Substitutions in a minibinder against a bacterial acyl-CoA transferase

The starting design is a 69-residue minibinder: SVDDFTAAQLRAMIYPLFVLLRDKKAKAKAGQDPRKDATGLSIEETIAIIDILLGRYWRLVDEERRRNQ

Its target is a bacterial acyl-CoA transferase, or possibly one domain of it: MSSRREAILGALFQTLDNALDANVRRNEVLPEKVLAAGLVILRDGDPGEPDVTLNPRTEFYAHRVEIEVYVPRDPTGGGEAALDTLLGSIGAALRIDPSLGGLAENLTPSAPETGALAIEGAAPVLTARLVVTVEYLVSDPLSD

A model of the two together, with the target as the first chain:
Amino acid sequence: MSSRREAILGALFQTLDNALDANVRRNEVLPEKVLAAGLVILRDGDPGEPDVTLNPRTEFYAHRVEIEVYVPRDPTGGGEAALDTLLGSIGAALRIDPSLGGLAENLTPSAPETGALAIEGAAPVLTARLVVTVEYLVSDPLSD
Amino acid sequence: SVDDFTAAQLRAMIYPLFVLLRDKKAKAKAGQDPRKDATGLSIEETIAIIDILLGRYWRLVDEERRRNQ
Repeated sequence: MSSRREAILGALFQTLDNALDANVRRNEVLPEKVLAAGLVILRDGDPGEPDVTLNPRTEFYAHRVEIEVYVPRDPTGGGEAALDTLLGSIGAALRIDPSLGGLAENLTPSAPETGALAIEGAAPVLTARLVVTVEYLVSDPLSD
Repeated sequence: SVDDFTAAQLRAMIYPLFVLLRDKKAKAKAGQDPRKDATGLSIEETIAIIDILLGRYWRLVDEERRRNQ
């Protein structure tokens, strides 16, 4: 008896976890060590303010879900190809079913914002962050 | 007649209308004329169409939920 919001977030998590070799987590803190396969963290993000109709009452959300991506830097100074491969795999996973089994009207991933994370006493980690905008309809914000 | 559409067909009509409504509201907020697009509809006309389709849609959803209890 999950809300539409929770069902969508669960379906997104499962889609990523099923499709990716990387470790996939939800709403967790970044661990001290990122393994060679990489790490993907799904953030529940922000449902935002819906468009609301009154007769009958319906809420249309453009919910901004965040995906954080972390790969260890290649000792030879690379790693950008590994990050790009993982981002491509995320994109492919999200294209499997943009409706999430009928839970959503649409999924729209953003272009990633890439960077690096310097960790004191450790090798740096390449990062990316993107937003997946999920559009869905509910009769109220807490319903299924 | 809207009574002849399935829930899936209704969703396919409703979603683009909500996207259109969002765009019209953004135009109005920017001081632009929300009717200036391919549809020519006002915000009020767009809401009226959405309300008709949603009335049927939620009736079908509620009927399906009752059958599955």

The binder lays two helices across the target's strands and adjoining loops. Its first helix presents Arg11, Tyr15, Phe18, Arg22 and Lys25 to a surface that mixes hydrophobic and acidic side chains. From its second helix, Asp51, Leu54 and Trp58 meet the target around Asn55 and Pro56, while Arg65 reaches the target's C-terminus. Nothing here is measured in a laboratory: structures and outcomes alike are computed.

Q: Trial 1 is Val19→Ile, in the first helix, where valine grazes target Phe60 and Glu135. Quick sanity check: gain, loss, or wash?

A: A predicted wash. Isoleucine's extra carbon rests against target Phe60, but apparently adds little. The starting design remains the current lead.

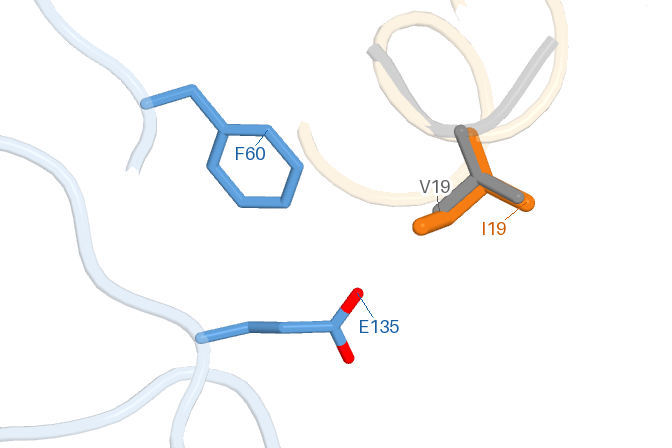
Val19→Ile, with the old side chain gray, the new one orange, and target Phe60 and Glu135 blue. Only one of the repeated predictions is pictured each time, with dashes for its possible hydrogen bonds; the text goes by what most predictions agree on, which may be fewer bonds.

Q: Binder Phe18 lies against target Asp51, Thr53, Thr58, Phe60 and Leu137. Is it true, as my colleague thinks, that the Phe18→Asp variant binds more poorly than the current lead?

A: Yes, predicted binding is far poorer, and the variant cannot be placed reliably on the target. Aspartate probably leaves hydrophobic surface uncovered while bringing a negative charge near target Asp51.

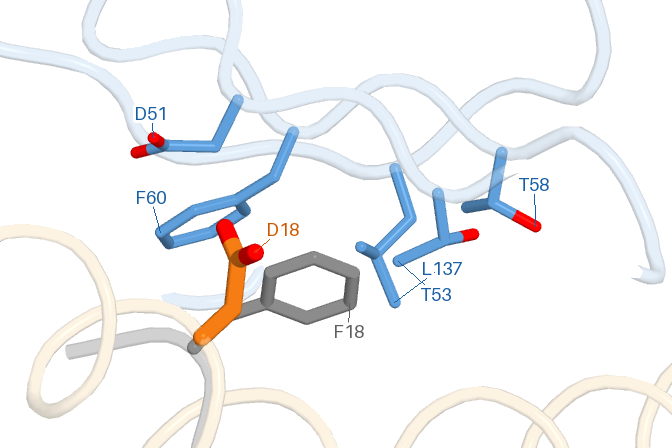
Phe18→Asp laid onto the earlier design's pose, with target Asp51, Thr53, Thr58, Phe60 and Leu137.

Q: In the second helix, Trp58 covers target Pro56, Val138 and Ser139 and hydrogen-bonds to Thr58. Does the Trp58→Tyr variant lose affinity?

A: Yes, predicted affinity is lost. No dependable binding arrangement emerges, so tyrosine's contacts are unknown. Its smaller ring may be unable to span that surface and supply the hydrogen bond at once.

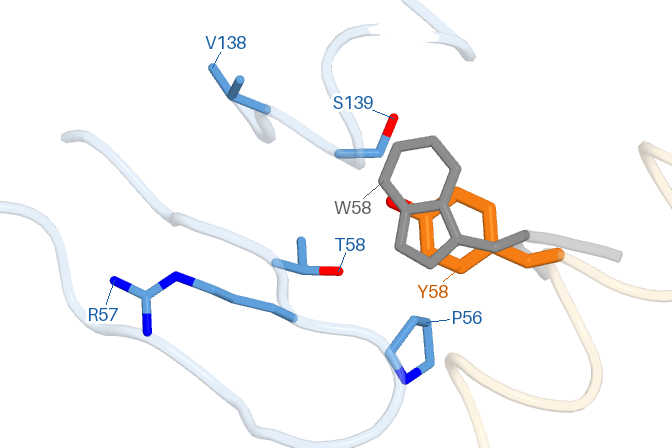
Trp58→Tyr beside target Pro56, Arg57, Thr58, Val138 and Ser139.

Q: The binder's own Asp51, in the second helix, rests against target Asn55. Does Asp51→Ser render the binder less effective?

A: No, it is predicted to bind far more effectively, and this variant becomes the current lead. Serine only brushes target Thr53, Asn55 and Pro56, so new contacts do not explain the gain. One possibility is relief from holding a charged carboxylate at the interface without a positive partner.

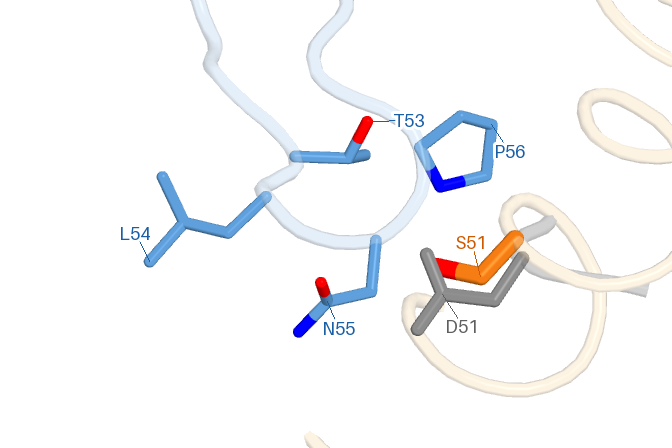
Asp51→Ser near target Thr53, Leu54, Asn55 and Pro56.

Q: Phe18→Leu replaces the binder ring that stretches from target Asp51 to Leu137 with a branched hydrophobic side chain. Can you tell me whether binding is better or worse than in the current lead?

A: Far worse, by prediction. Leucine keeps target Phe60 and Leu137 but misses Asp51, Thr53 and Thr58. Binder Lys25 also loses its salt bridge to target Asp51, and binder Leu54 comes away from target Thr53. Hydrophobicity alone seems insufficient without the ring's breadth.

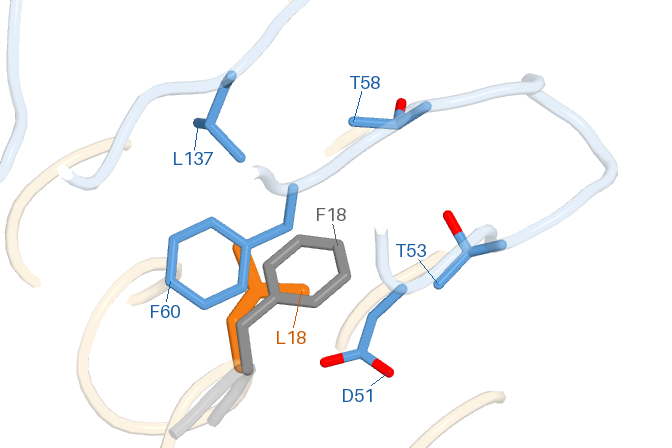
Phe18→Leu among target Asp51, Thr53, Thr58, Phe60 and Leu137.

Q: Ile50, in the second helix, makes only glancing contact with target Thr53. A quick check on Ile50→Leu: gain, loss, or wash?

A: A wash in the prediction, so isoleucine stays. Leucine touches Thr53 just as lightly, which fits an exchange of similar side chains. Binder Ile14 gains contact with target Leu137, and binder Arg65 hydrogen-bonds to the backbone of target Asp144, without evident benefit.

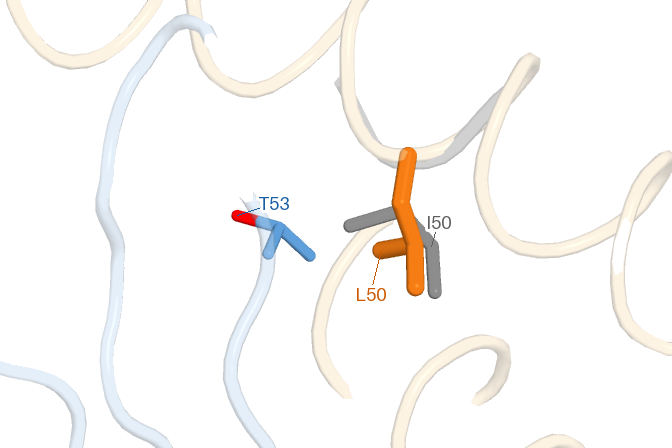
Ile50→Leu beside target Thr53.

Q: Phe18→Val replaces the ring that covers target Phe60 and its neighbors on the strands. My colleague expects poorer binding than with the current lead; do you agree?

A: Yes, computed binding is much weaker. Valine reaches only Phe60. Binder Ile14 and Leu54 move onto that residue as Tyr15 leaves it, and binder Arg22 pairs with target Asp51. These adjustments apparently cannot make up for so short a side chain.

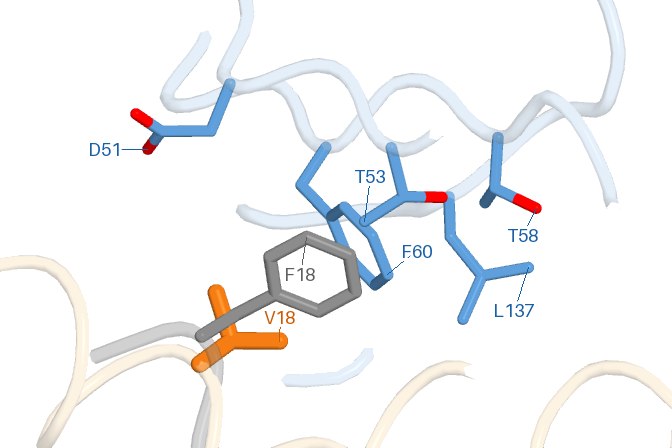
Phe18→Val with target Asp51, Thr53, Thr58, Phe60 and Leu137.

Q: Binder Phe18 touches the target's acidic Asp51 as well as its hydrophobic patch. Does the Phe18→Lys variant lose affinity?

A: Yes, the predicted loss is large. Lysine forms a salt bridge with target Asp51 and touches Phe60, but the binder shifts. Its Arg11 and Tyr15 now meet target Leu137, and Tyr15 loses its hydrogen bond and packing with target Glu135. The charge pair seems a poor trade for the ring's coverage.

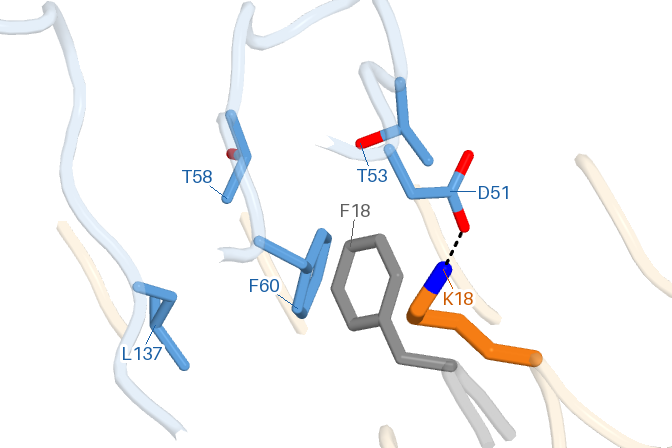
Phe18→Lys facing target Asp51, Thr53, Thr58, Phe60 and Leu137.

Q: The binder's Leu54, in the second helix, sits against target Thr53, Pro56 and Thr58. Does Leu54→Ala make it less effective at binding?

A: No, modelled binding improves, and Ala54 joins Ser51 in the current lead. Alanine retains only target Pro56, but binder Ile47 and Ile50 now settle against target Thr53, and binder Ile14 against target Leu137. Removing bulk may let the surrounding side chains seat more closely.

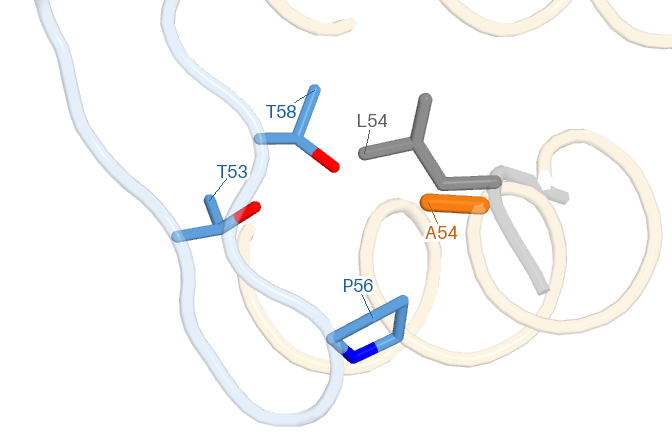
Leu54→Ala near target Thr53, Pro56 and Thr58.

Q: In the first helix, Tyr15 lies against target Phe60, Glu105 and Glu135, hydrogen-bonding to the last. Does Tyr15→Lys leave binding better or worse than in the current lead?

A: Predicted binding is far worse. Lysine still lies along Phe60 and Glu105, but forms no salt bridge and loses the link to Glu135. Giving up both the ring and its polar anchor is the likely cost.

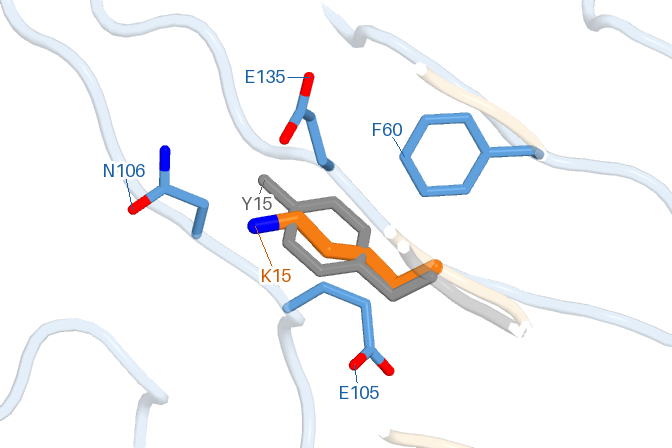
Tyr15→Lys with target Phe60, Glu105, Asn106 and Glu135.

Q: This trial repeats Phe18→Lys with Ala54 in place, where phenylalanine still spans target Asp51, Thr53, Thr58, Phe60 and Leu137. Gain, loss, or wash?

A: A large predicted loss. Lysine again pairs with target Asp51 and touches Phe60, while binder Lys25 loses its own bridge to Asp51. Binder Tyr15 leaves target Phe60, and binder Arg11 loses its hydrogen bond to the backbone of target Gly102. The new charge appears to displace an existing pairing while covering less of the patch.

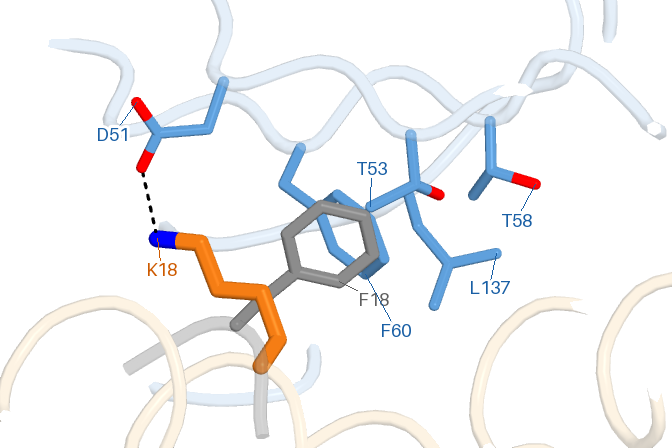
Phe18→Lys amid target Asp51, Thr53, Thr58, Phe60 and Leu137.

Q: Phe18→His exchanges the binder's ring over that same patch for an imidazole. Is my colleague right that this binds more poorly than the current lead?

A: Yes, far more poorly in the prediction. Histidine hydrogen-bonds to target Asp51 and keeps Thr53, Phe60 and Leu137, though not Thr58. The contacts alone hardly explain so large a drop; burying a smaller, polar ring may be costly.

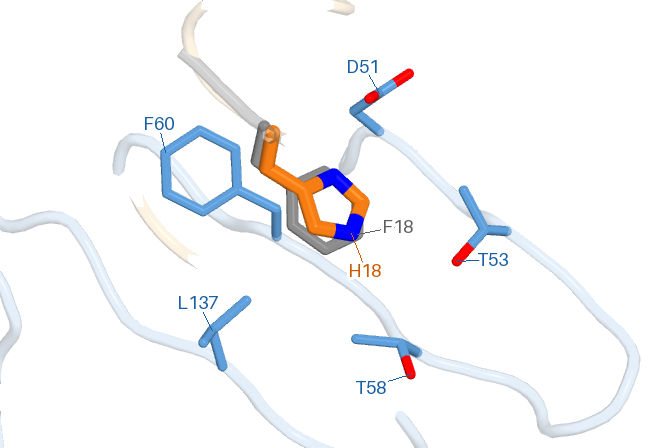
Phe18→His against target Asp51, Thr53, Thr58, Phe60 and Leu137.

Q: Gly55, in the second helix, just skims target Pro56. Does the Gly55→Tyr variant lose affinity?

A: No, predicted affinity is about the same, and the current lead keeps glycine. Tyrosine also scarcely reaches Pro56, suggesting that its ring lies mostly outside the interface.

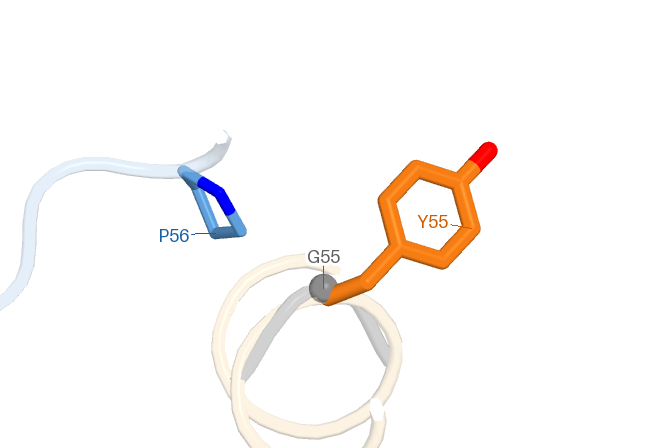
Gly55→Tyr beside target Pro56.

Q: Tyr15→Arg replaces the binder tyrosine that rests on target Phe60 and Glu105 and hydrogen-bonds to Glu135. Does it render the binder less effective?

A: Yes, it is expected to bind less effectively. Arginine contacts target Phe60, Glu105 and Asn106 and forms a salt bridge with Glu135, while binder Ala54 moves from target Pro56 to Thr58. Keeping a link to Glu135 may explain why it costs less than lysine, though neither matches tyrosine.

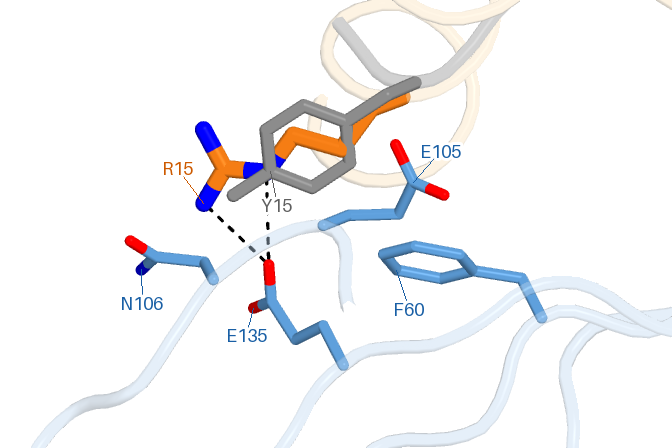
Tyr15→Arg among target Phe60, Glu105, Asn106 and Glu135.

Q: Late in the second helix, Arg65 forms a salt bridge with target Asp144 and hydrogen-bonds to its backbone, close to the like charge of target Arg4. Can you tell me whether Arg65→Lys leaves binding better or worse?

A: Neither; computed binding looks about equal, and arginine stays. Lysine keeps the salt bridge but sheds both the hydrogen bond and the close approach to Arg4, changes that may cancel.

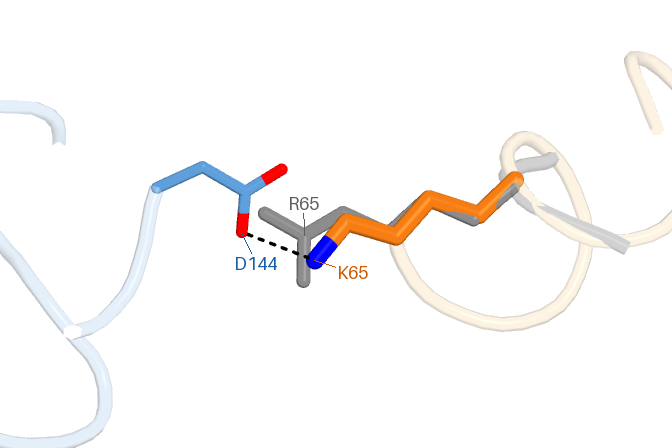
Arg65→Lys beside target Asp144.

Q: In the current lead, binder Ile50 rests against target Thr53. Quick sanity check on Ile50→Thr: gain, loss, or wash?

A: A predicted loss. Threonine still meets Thr53, but binder Ala54 leaves target Pro56, and binder Arg65 loses its hydrogen bond to the backbone of target Asp144. Since leucine is tolerated in an earlier trial, a larger hydrophobic side chain here may help position the helix.

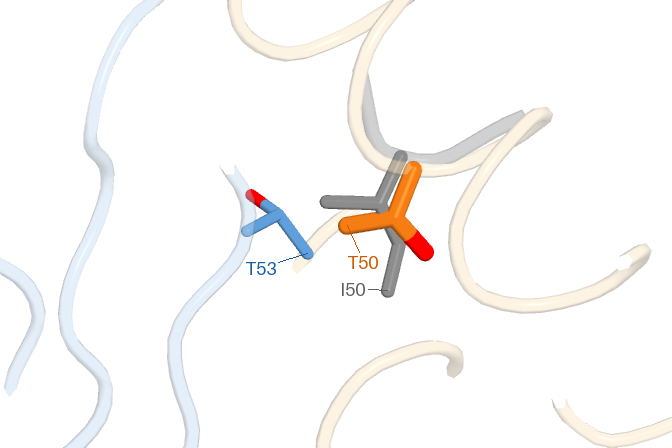
Ile50→Thr next to target Thr53.

The best design overall carries Asp51→Ser/Leu54→Ala and is predicted to bind far better than the start: SVDDFTAAQLRAMIYPLFVLLRDKKAKAKAGQDPRKDATGLSIEETIAIISILAGRYWRLVDEERRRNQ

Its interface is modelled with confidence, and in this complex binder Ser51 hydrogen-bonds to the backbone of target Leu54.

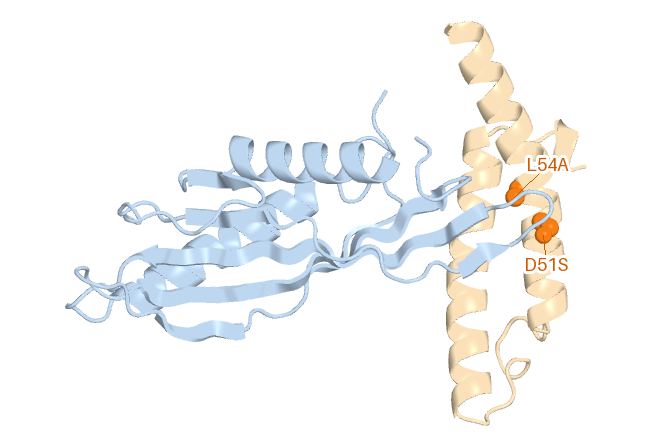
The whole final complex, with the target pale blue, the binder pale orange, and the side chains from Asp51→Ser/Leu54→Ala as orange spheres.

Against this target, the predictions favor a binder built around three aromatic side chains. Phe18 supplies a broad, nonpolar ring over target Phe60, Leu137 and the nearby threonines, and every replacement tried costs heavily. Tyr15 combines packing with a hydrogen bond to target Glu135, and Trp58 spans target Pro56, Val138 and Ser139. Around them, binder Arg11, Arg22, Lys25 and Arg65 pair with target Glu105, Glu135, Asp51 and Asp144, respectively, although only Arg65 is tested, and lysine serves about as well there.

Facing the target's Asn55 and Pro56 loop, the predictions favor small, uncharged residues at binder positions 51 and 54, supported by a hydrophobic residue at 50. Extra bulk at 19 or 55 brings no clear benefit. The changes to avoid are shrinking the aromatic anchors and trading them for charged or more polar side chains, even when that offers a new salt bridge or hydrogen bond.